The target was phosphomevalonate kinase from Microvirga, possibly a single domain of it: MTTFKIKSFADLEACFDEITEERLQDTARLLSSKGATDEEIRAEIAIQRQQFDRVKAEATGTARRGGESLQ

The starting binder was a nanobody, numbered sequentially along its chain: QVQLQESGGGLVQAGGSLRLSCAASGGFSDIKVMAWFRQAPGKAREFAAGISKLGKMTDYEDSVKGRFTISRDNAKNTMYLQMNSLKPEDTAVYYCAAVRRRNYLSVDSEEAYDYWGKGTQVTVSS

Computed backbone of the complex, before any changes:
């Protein structure tokens, strides 16, 4: 992925959110191409979003403790 | 192949505003990153602003921060550059650039982009 500057905690969160939403859109397109119903797609997206939210909380907690020097 | 078409350039007095547009067509749908570069007379082309696919990441060249705003409408495959508080030093040909594929290059590097528009002239008179 082309590299944007990370100068703040907010930049780190935005980077994570960019990756998460792109990933979720790819999942939805893949499931749709395989004939999944809207309800099946929403259920899988909800599961994956919850997983990404947990990872985001851990990553941003770590960056906050160790990354106070981010510009 | 992706085709990029800039519009919105022109002549404006210092302190004025312009909005540039870059419409993408062809080869399309998965443009990852888009950017504006500019080339002043006698100078190398330089990065002005870049934006990620979903718009959550942006970068600006220092001399335009706070005056220029990059944005993107993915439904229209169109990128914009709102240019406020224009200065004569902003006079340049402005180029739209795009990349569809992942790479590890900096957003401000010309080499990061595979597709380029023909450019639009912006002239800021004093």
């Amino acid at each position: 992925m082309t590299t944007f500057k990370i100068k703040s905690f907010a930049d780190l969160e935005a980077c994570f959110d960019e990756i998460t939403e792109e990933r979720l859109q790819d999942t939805a397109r893949l499931l749709s191409s395989k004939g999944a119903t809207d309800e099946e797609i929403r259920a899988e997206i909800a599961i994956q979003r919850q997983q990404f939210d947990r990872v985001k909380a851990e990553a941003t907690g770590t960056a906050r403790r160790g990354g106070e020097s981010l510009q | 192949q992706v085709q990029l078409q800039e519009s919105g350039g022109g002549l404006v007095q210092a302190g004025g505003s312009l909005r540039l547009s870059c419409a993408a067509s062809g080869g399309f749908s998965d443009i990852k990153v888009m950017a504006w570069f500019r080339q002043a007379p006698g100078k190398a082309r330089e990065f002005a602003a870049g934006i990620s696919k979903l718009g959550k990441m942006t970068d600006y060249e220092d001399s335009v921060k706070g005056r220029f705003t990059i944005s993107r409408d993915n439904a229209k495959n169109t990128m914009y550059l709102q240019m406020n508080s224009l200065k004569p030093e902003d006079t340049a040909v402005y180029y739209c650039a795009a990349v569809r594929r992942r790479n590890y290059l900096s957003v401000d590097s010309e080499e990061a982009y595979d597709y380029w528009g023909k450019g639009t002239q912006v002239t800021v008179s004093s």

All structures and outcomes were computed rather than measured, with a predicted interface score settling each comparison.

The first variant made N103L+S106H+A112Y in the binder's CDR3. Asn103 had formed backbone hydrogen bonds with the target's Met1 and Thr2, plus a further bond to Thr2, while Ser106 and Ala112 only grazed the target. Predicted binding was weaker, and the starting design remained the baseline. No reliable pose emerged. Leucine has no side-chain hydrogen bonding groups, which may have mattered, but either bulky newcomer could also have interfered.

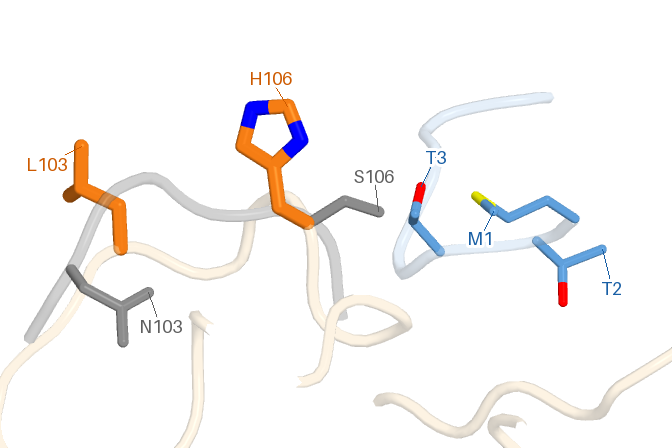
S106H and N103L near target Met1, Thr2 and Thr3, with old side chains gray, new ones orange and target residues blue. Only one of the repeated predictions is pictured each time, with dashes for its possible hydrogen bonds; the text goes by what most predictions agree on, which may be fewer bonds.

Y104D+V107A changed a tyrosine that brushed the target's Met1 and Thr3, and a valine that lay against Thr3 and Phe4. Computed binding stayed about level, so neither substitution was kept. Ala107 preserved the backbone bond to Thr3 and the contact with Phe4, although binder Asp59 lost its bond to target Lys5. The larger side chains appeared dispensable.

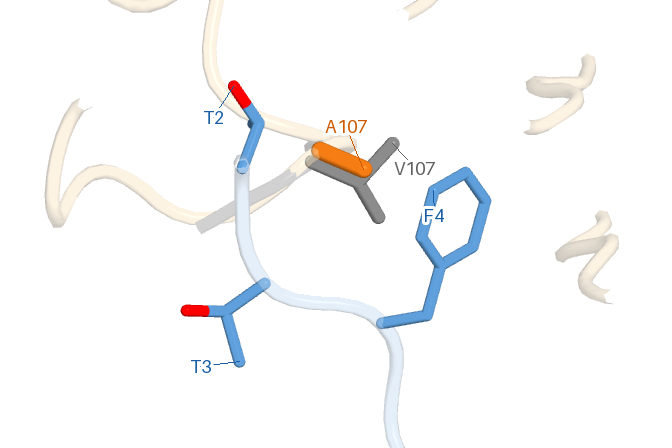
V107A beside target Thr2, Thr3 and Phe4.

In L54P+S106D, the binder gave up the peripheral Ser106 and a CDR2 leucine that rested on the target's helical Glu18, Glu21 and Glu22. This variant was far inferior by the score and could not be placed with confidence. Leu54 had bonded to Glu18 through its backbone, so proline, which lacks an amide hydrogen, was a plausible cause. The aspartate may have contributed.

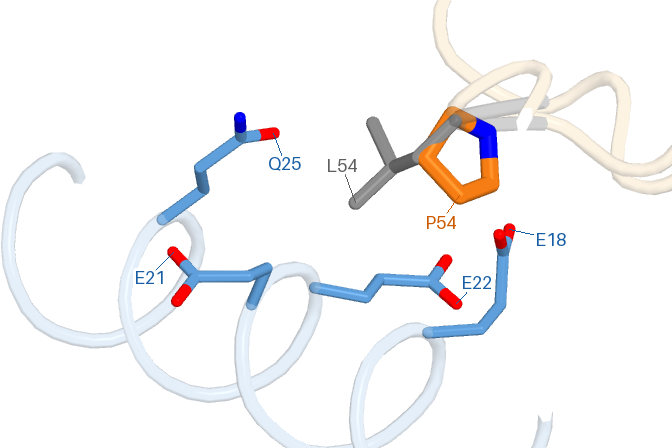
L54P laid onto the baseline pose, with target Glu18, Glu21, Glu22 and Gln25.

S52A+L54W replaced the same leucine along with Ser52, which touched the target's Phe4 and hydrogen bonded to Glu18. Computed binding went up, making this the baseline. Trp54 kept the leucine's contacts, reached Gln25 and hydrogen bonded to Glu22, while binder Lys53 gained a bond to Gln25. These additions probably outweighed the loss of the serine's bond and of the one from binder Asp59 to target Lys5.

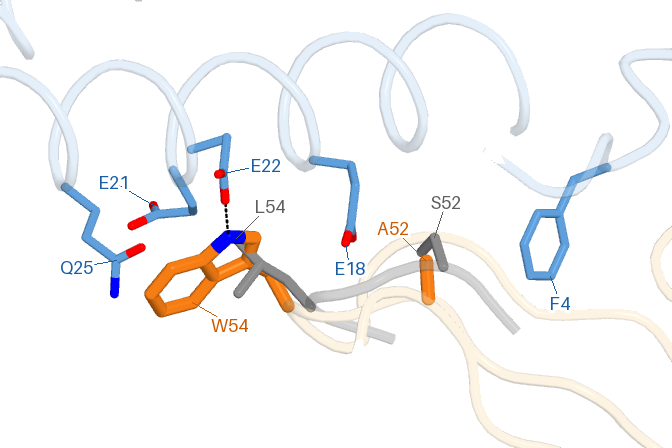
L54W and S52A with target Phe4, Glu18, Glu21, Glu22 and Gln25.

Next came W54H+Y104D, altering the tryptophan on the target helix and the tyrosine that skimmed Met1 and Thr3. Predicted binding was stronger, and both substitutions were carried forward. His54 retained the tryptophan's contacts and added a bond to the backbone of target Glu22. The binder's Gly55 and Met57 gained backbone bonds to Glu18, and its Lys56 reached Glu21. Since Asp104 made little contact, a compact polar ring suiting the acidic helix was the likelier explanation.

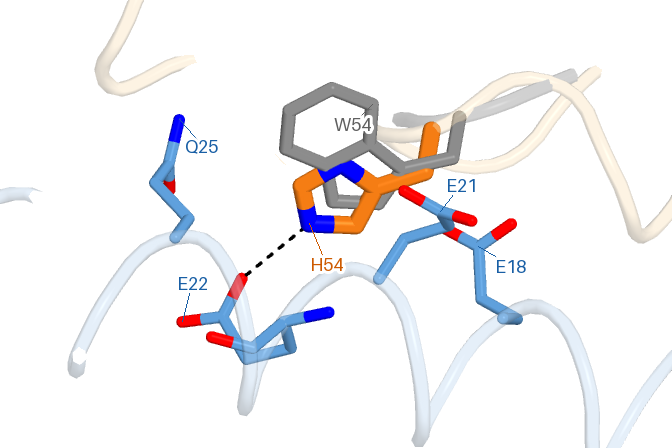
W54H against target Glu18, Glu21, Glu22 and Gln25.

K53E+L105K reversed the charge of Lys53, which formed a salt bridge with the target's Glu22 and bonded to Gln25, but also sat near Arg29. Leu105 had paired its backbone with target Thr3. Computed binding fell sharply, and no dependable pose was found. Facing Glu22 with another acid probably cost more than relieving repulsion from Arg29 could repay, though the effect of Lys105 was not separated.

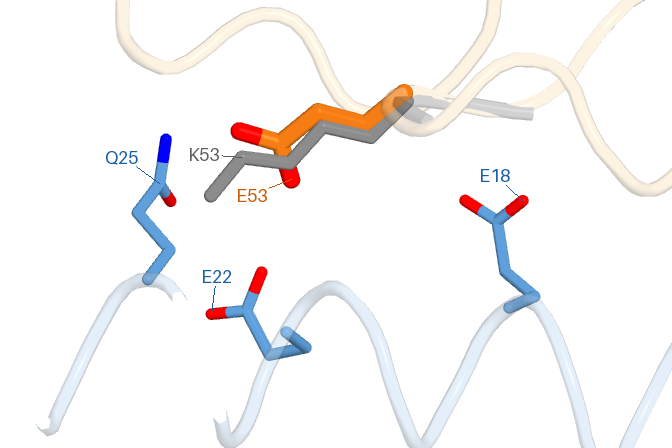
K53E overlaid on the baseline pose, near target Glu18, Glu22 and Gln25.

K53G+M57F removed that lysine's side chain and replaced Met57, which nestled among the target's Phe4, Ala14, Cys15 and Glu18. The result was much weaker predicted binding, with the binder's placement uncertain. Glycine could not supply the salt bridge, and a rigid phenyl ring may have fitted poorly where flexible methionine had lain.

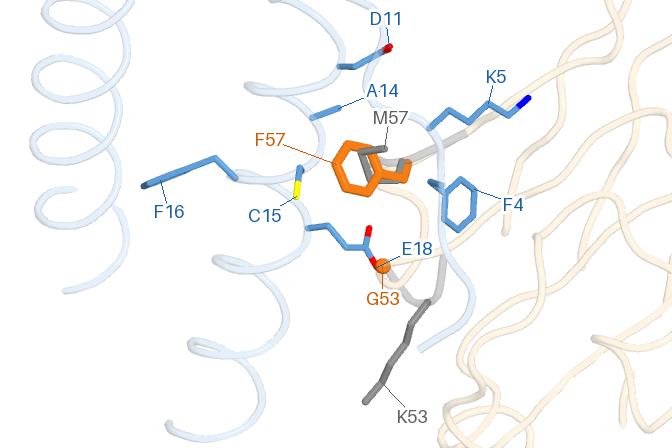
M57F and K53G laid onto the baseline pose, with target residues including Phe4, Ala14, Cys15 and Glu18.

The substitutions G50E+I51V involved two CDR2 residues that only just reached the target's Phe4. By the score, the pair was far inferior to the baseline, and it yielded no trustworthy pose. The slight original contacts did not explain this, although a charged side chain in place of glycine might have crowded Phe4 or disturbed the nanobody itself.

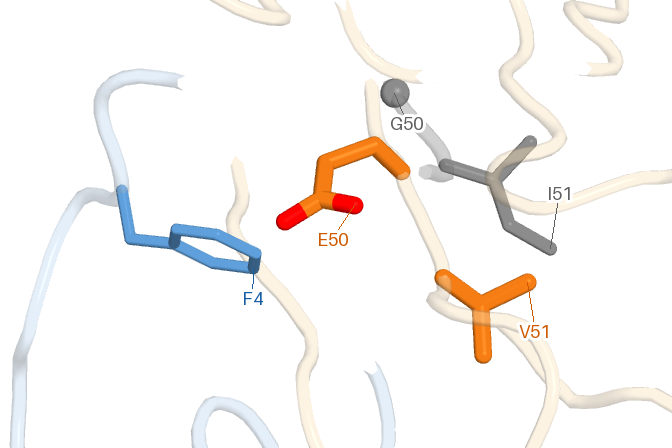
G50E and I51V beside target Phe4.

R102F+L105Y put aromatic rings into CDR3, where Arg102 had leaned on the target's Met1 and Leu105 had made a backbone bond with Thr3. Computed binding dropped steeply. Without a credible pose the cause stayed open, but the rings may have upset the loop's alignment with the target's N-terminus.

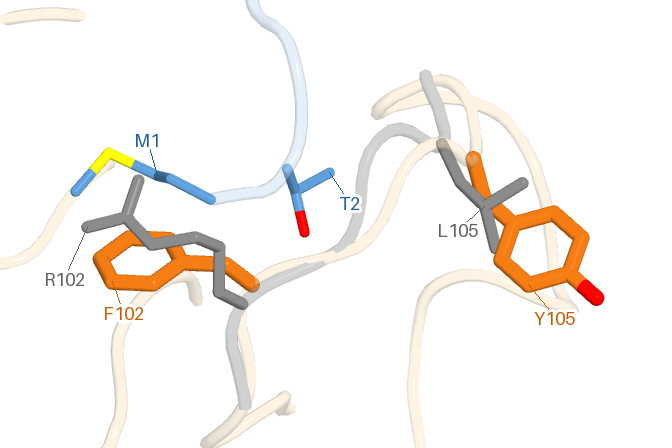
R102F and L105Y superimposed on the baseline pose, near target Met1 and Thr2.

A52S+N103S+V107A spanned both loops. Ala52 had touched the target's Phe4 and Glu18, Asn103 had paired with the backbone of Met1 and Thr2, and Val107 had contacted Thr2, Thr3 and Phe4. The variant was superior by the score and became the baseline. Ser52 regained its hydrogen bond to Glu18, and Ala107 held on to Thr3 and Phe4. However, Ser103 lost the backbone pairing, and binder Gly55 and Met57 lost their bonds to Glu18. The restored hydroxyl may have helped, but these mixed changes singled out no cause.

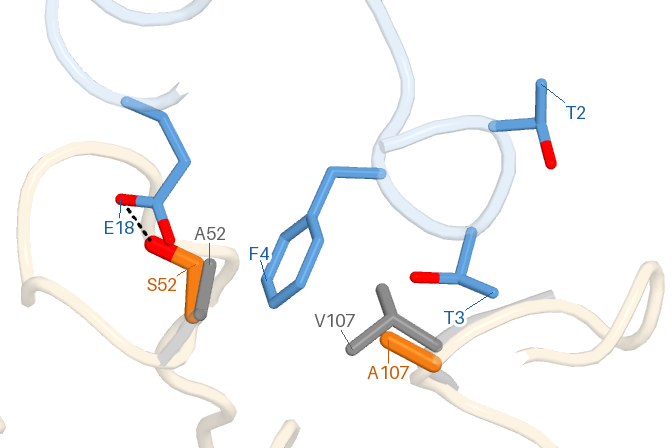
V107A and A52S with target Thr2, Thr3, Phe4 and Glu18.

H54L+D104G+A107V exchanged the histidine bonded to the target's Glu22, an aspartate with no lasting contact, and the alanine on Thr3 and Phe4. Predicted binding was far weaker. Leu54 still lay on the helix but lost Gln25 and the bonds to Glu22, and binder Lys53 also let go of Gln25. Gains elsewhere, including a bond from Gly104 to target Thr3 and a salt bridge from binder Lys32 to Glu22, apparently could not compensate.

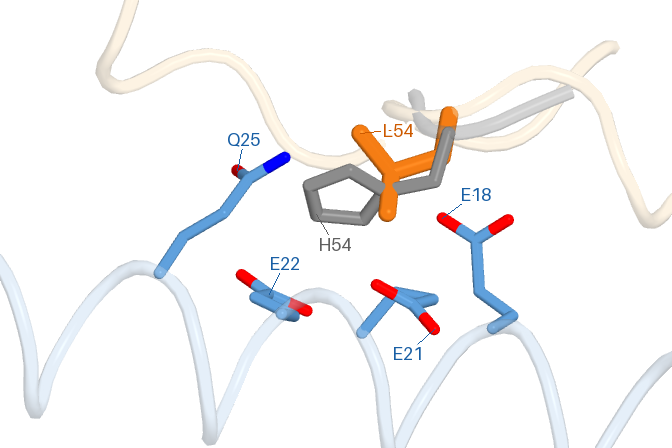
H54L facing target Glu18, Glu21, Glu22 and Gln25.

With K53Q+H54R+D59W, the binder changed both residues that bonded to the target's Glu22, as well as Asp59, which lay against Phe4. Computed binding went down a long way, and the complex had no well-defined arrangement. Glutamine gave up the salt bridge, while arginine and tryptophan may have been awkward fits. Moving the positive charge along by one position was not enough in this combination.

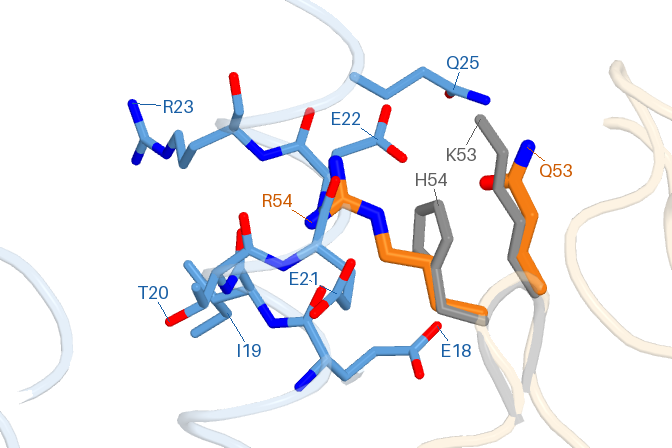
H54R and K53Q laid onto the baseline pose, along the target helix bearing Glu18, Glu21, Glu22 and Gln25.

H54L+K56R altered the histidine together with Lys56, which ran alongside the target's Asp17, Glu18 and Glu21. The variant proved far inferior by the score. Arg56 kept the backbone bond to Glu18 but left Glu21, and Leu54 contacted only Glu18 and Glu21. The binder's Lys32, Asp59 and Arg102 all gained salt bridges, suggesting that extra charge pairs were a poor replacement for a close fit around target Glu22 and Gln25.

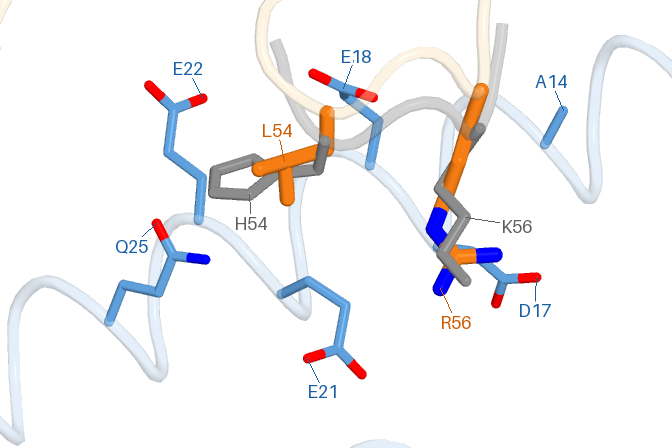
H54L and K56R near target Asp17, Glu18, Glu21, Glu22 and Gln25.

H54L+K56R+L105F combined those two helix-facing substitutions with one at Leu105, by then only in glancing contact with the target's Thr3. Predicted binding was again much weaker than the baseline's. Arg56 reached target Ala14, but Phe105 hardly engaged. The missing hydrogen bonds from position 54 to Glu22 and from binder Lys53 to Gln25 were likely contributors.

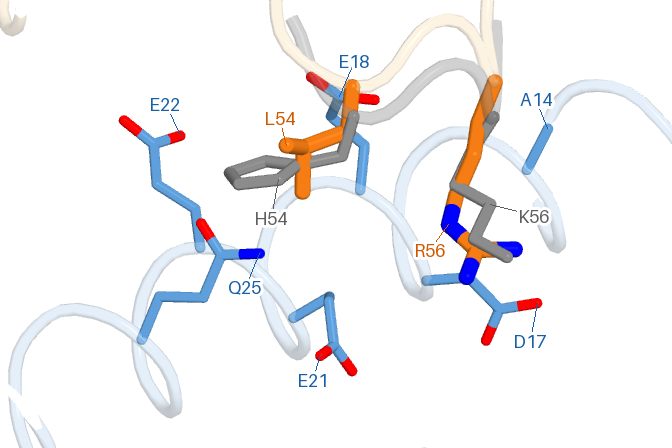
H54L and K56R with target Ala14, Asp17, Glu18, Glu21 and Glu22.

I51V+M57G+D104G shortened three side chains. Ile51 and Asp104 had little or no contact, whereas Met57 covered the target's Phe4, Ala14 and Cys15. Computed binding fell heavily, leaving no convincing pose. Uncovering that nonpolar patch was a reasonable explanation, though two new glycines could also have loosened the loops.

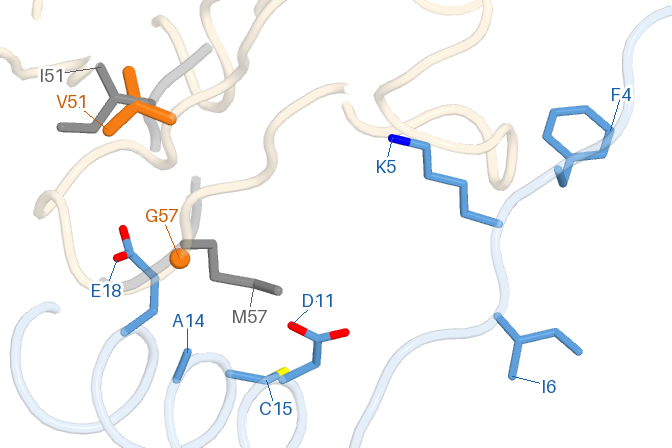
M57G and I51V with target residues including Phe4, Ala14 and Cys15.

In H54L+K56S+A107V, the residues replaced were the histidine at the target's Glu22, the lysine along Asp17, Glu18 and Glu21, and the alanine on Thr3 and Phe4. Much weaker predicted binding followed. Ser56 hydrogen bonded to Glu18 and the backbone of Ala14, and binder Asp59 regained target Lys5, but Leu54 reached neither Glu22 nor Gln25. Binder Lys53 kept its bond to Gln25 this time, so losing that bond could not account for every setback involving leucine.

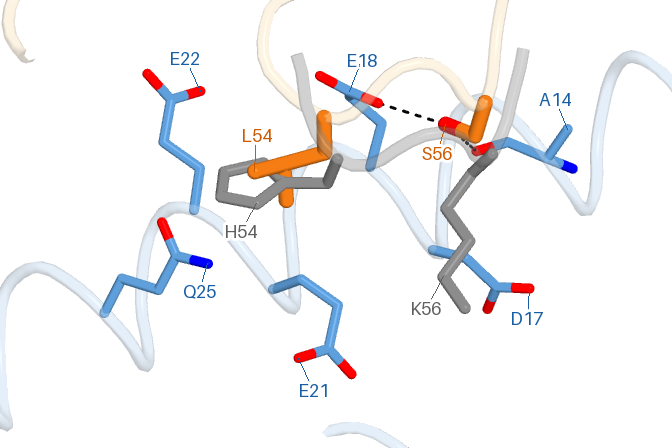
H54L and K56S beside target Ala14, Asp17, Glu18, Glu22 and Gln25.

H54L+K56R+D104F changed the same helix-facing histidine and lysine, plus the aspartate that made no stable contact. It was far inferior by the score. Phe104 merely brushed the target's Thr3, while Leu54 touched all the helix residues that histidine had, yet made no hydrogen bond to Glu22. Every H54L variant shared that loss, which pointed to polar bonding rather than packing alone, although the substitution was never tested by itself.

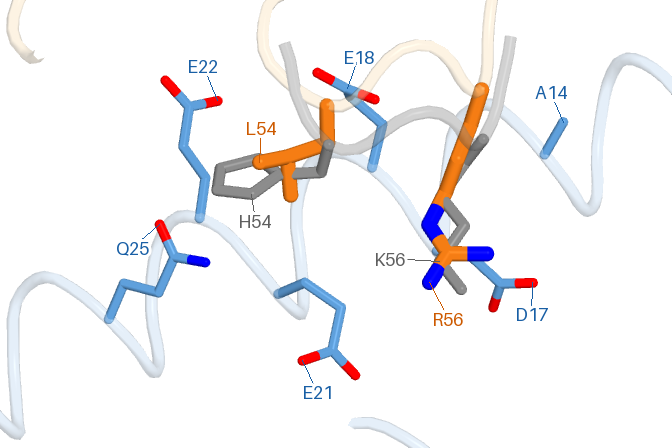
H54L and K56R against target Ala14, Glu18, Glu21, Glu22 and Gln25.

R100T+R102N+S103N replaced two CDR3 arginines that had no persistent contact in the baseline, and a serine that skimmed the target's Thr2 and Thr3. Computed binding rose, and the substitutions were kept. Asn103 restored the backbone pairing with Met1 and Thr2 and the further bond to Thr2, while binder Asp104 gained a bond to the backbone of Met1. Thr100 and Asn102 did not engage the target, so Asn103 seemed the most direct contributor, though removing the arginines may have helped indirectly.

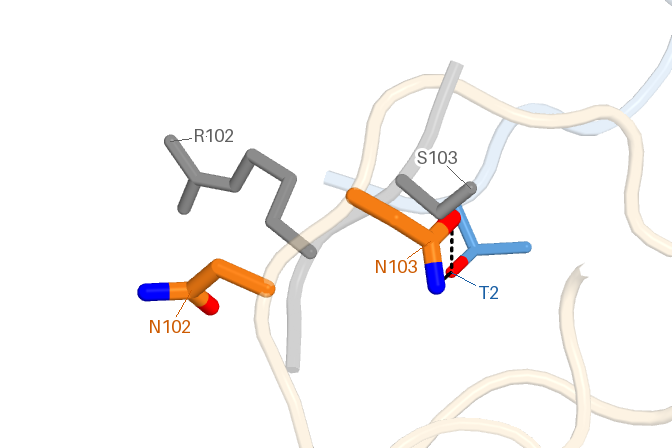
S103N and R102N near target Thr2.

That variant was the best overall, with a confidently modelled interface and far stronger predicted binding than the start. It carried L54H+R100T+R102N+Y104D+V107A, positions 52 and 103 having returned to their original residues.

Its sequence was: QVQLQESGGGLVQAGGSLRLSCAASGGFSDIKVMAWFRQAPGKAREFAAGISKHGKMTDYEDSVKGRFTISRDNAKNTMYLQMNSLKPEDTAVYYCAAVTRNNDLSADSEEAYDYWGKGTQVTVSS

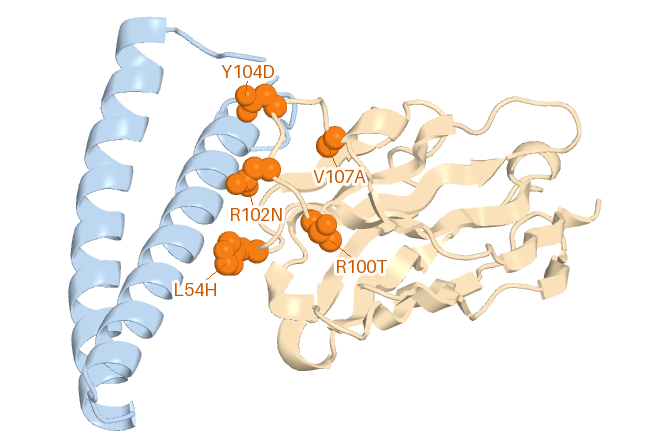
The final complex, with the target pale blue, the binder pale orange and side chains that differ from the start as orange spheres.

The predictions favored a binder that held the target's acidic helix with CDR2 and its N-terminal segment with CDR3. In CDR2, that meant a small residue at 52, with serine able to bond to Glu18, a lysine at 53 to pair with Glu22, and, best supported of all, a hydrogen bonding ring at 54, preferably histidine. Binder Lys56 lay along the helix, and the flexible, nonpolar Met57 covered target Phe4, Ala14 and Cys15, with binder Val33 and Asp59 also meeting Phe4. In CDR3, Asn103, Leu105 and Ala107 paired their backbones with the target's first three residues, and a small side chain sufficed at 107.

The predictions disfavored variants that put proline or leucine at 54, removed the positive charge at 53, placed glycine or phenylalanine at 57 or glutamate at 50, or added an aromatic ring at 105. Because substitutions always came in groups, each warning remained an inference. Overall, close hydrogen bonding to the target's Glu18, Glu22 and N-terminal backbone appeared to count for more than added bulk or extra salt bridges.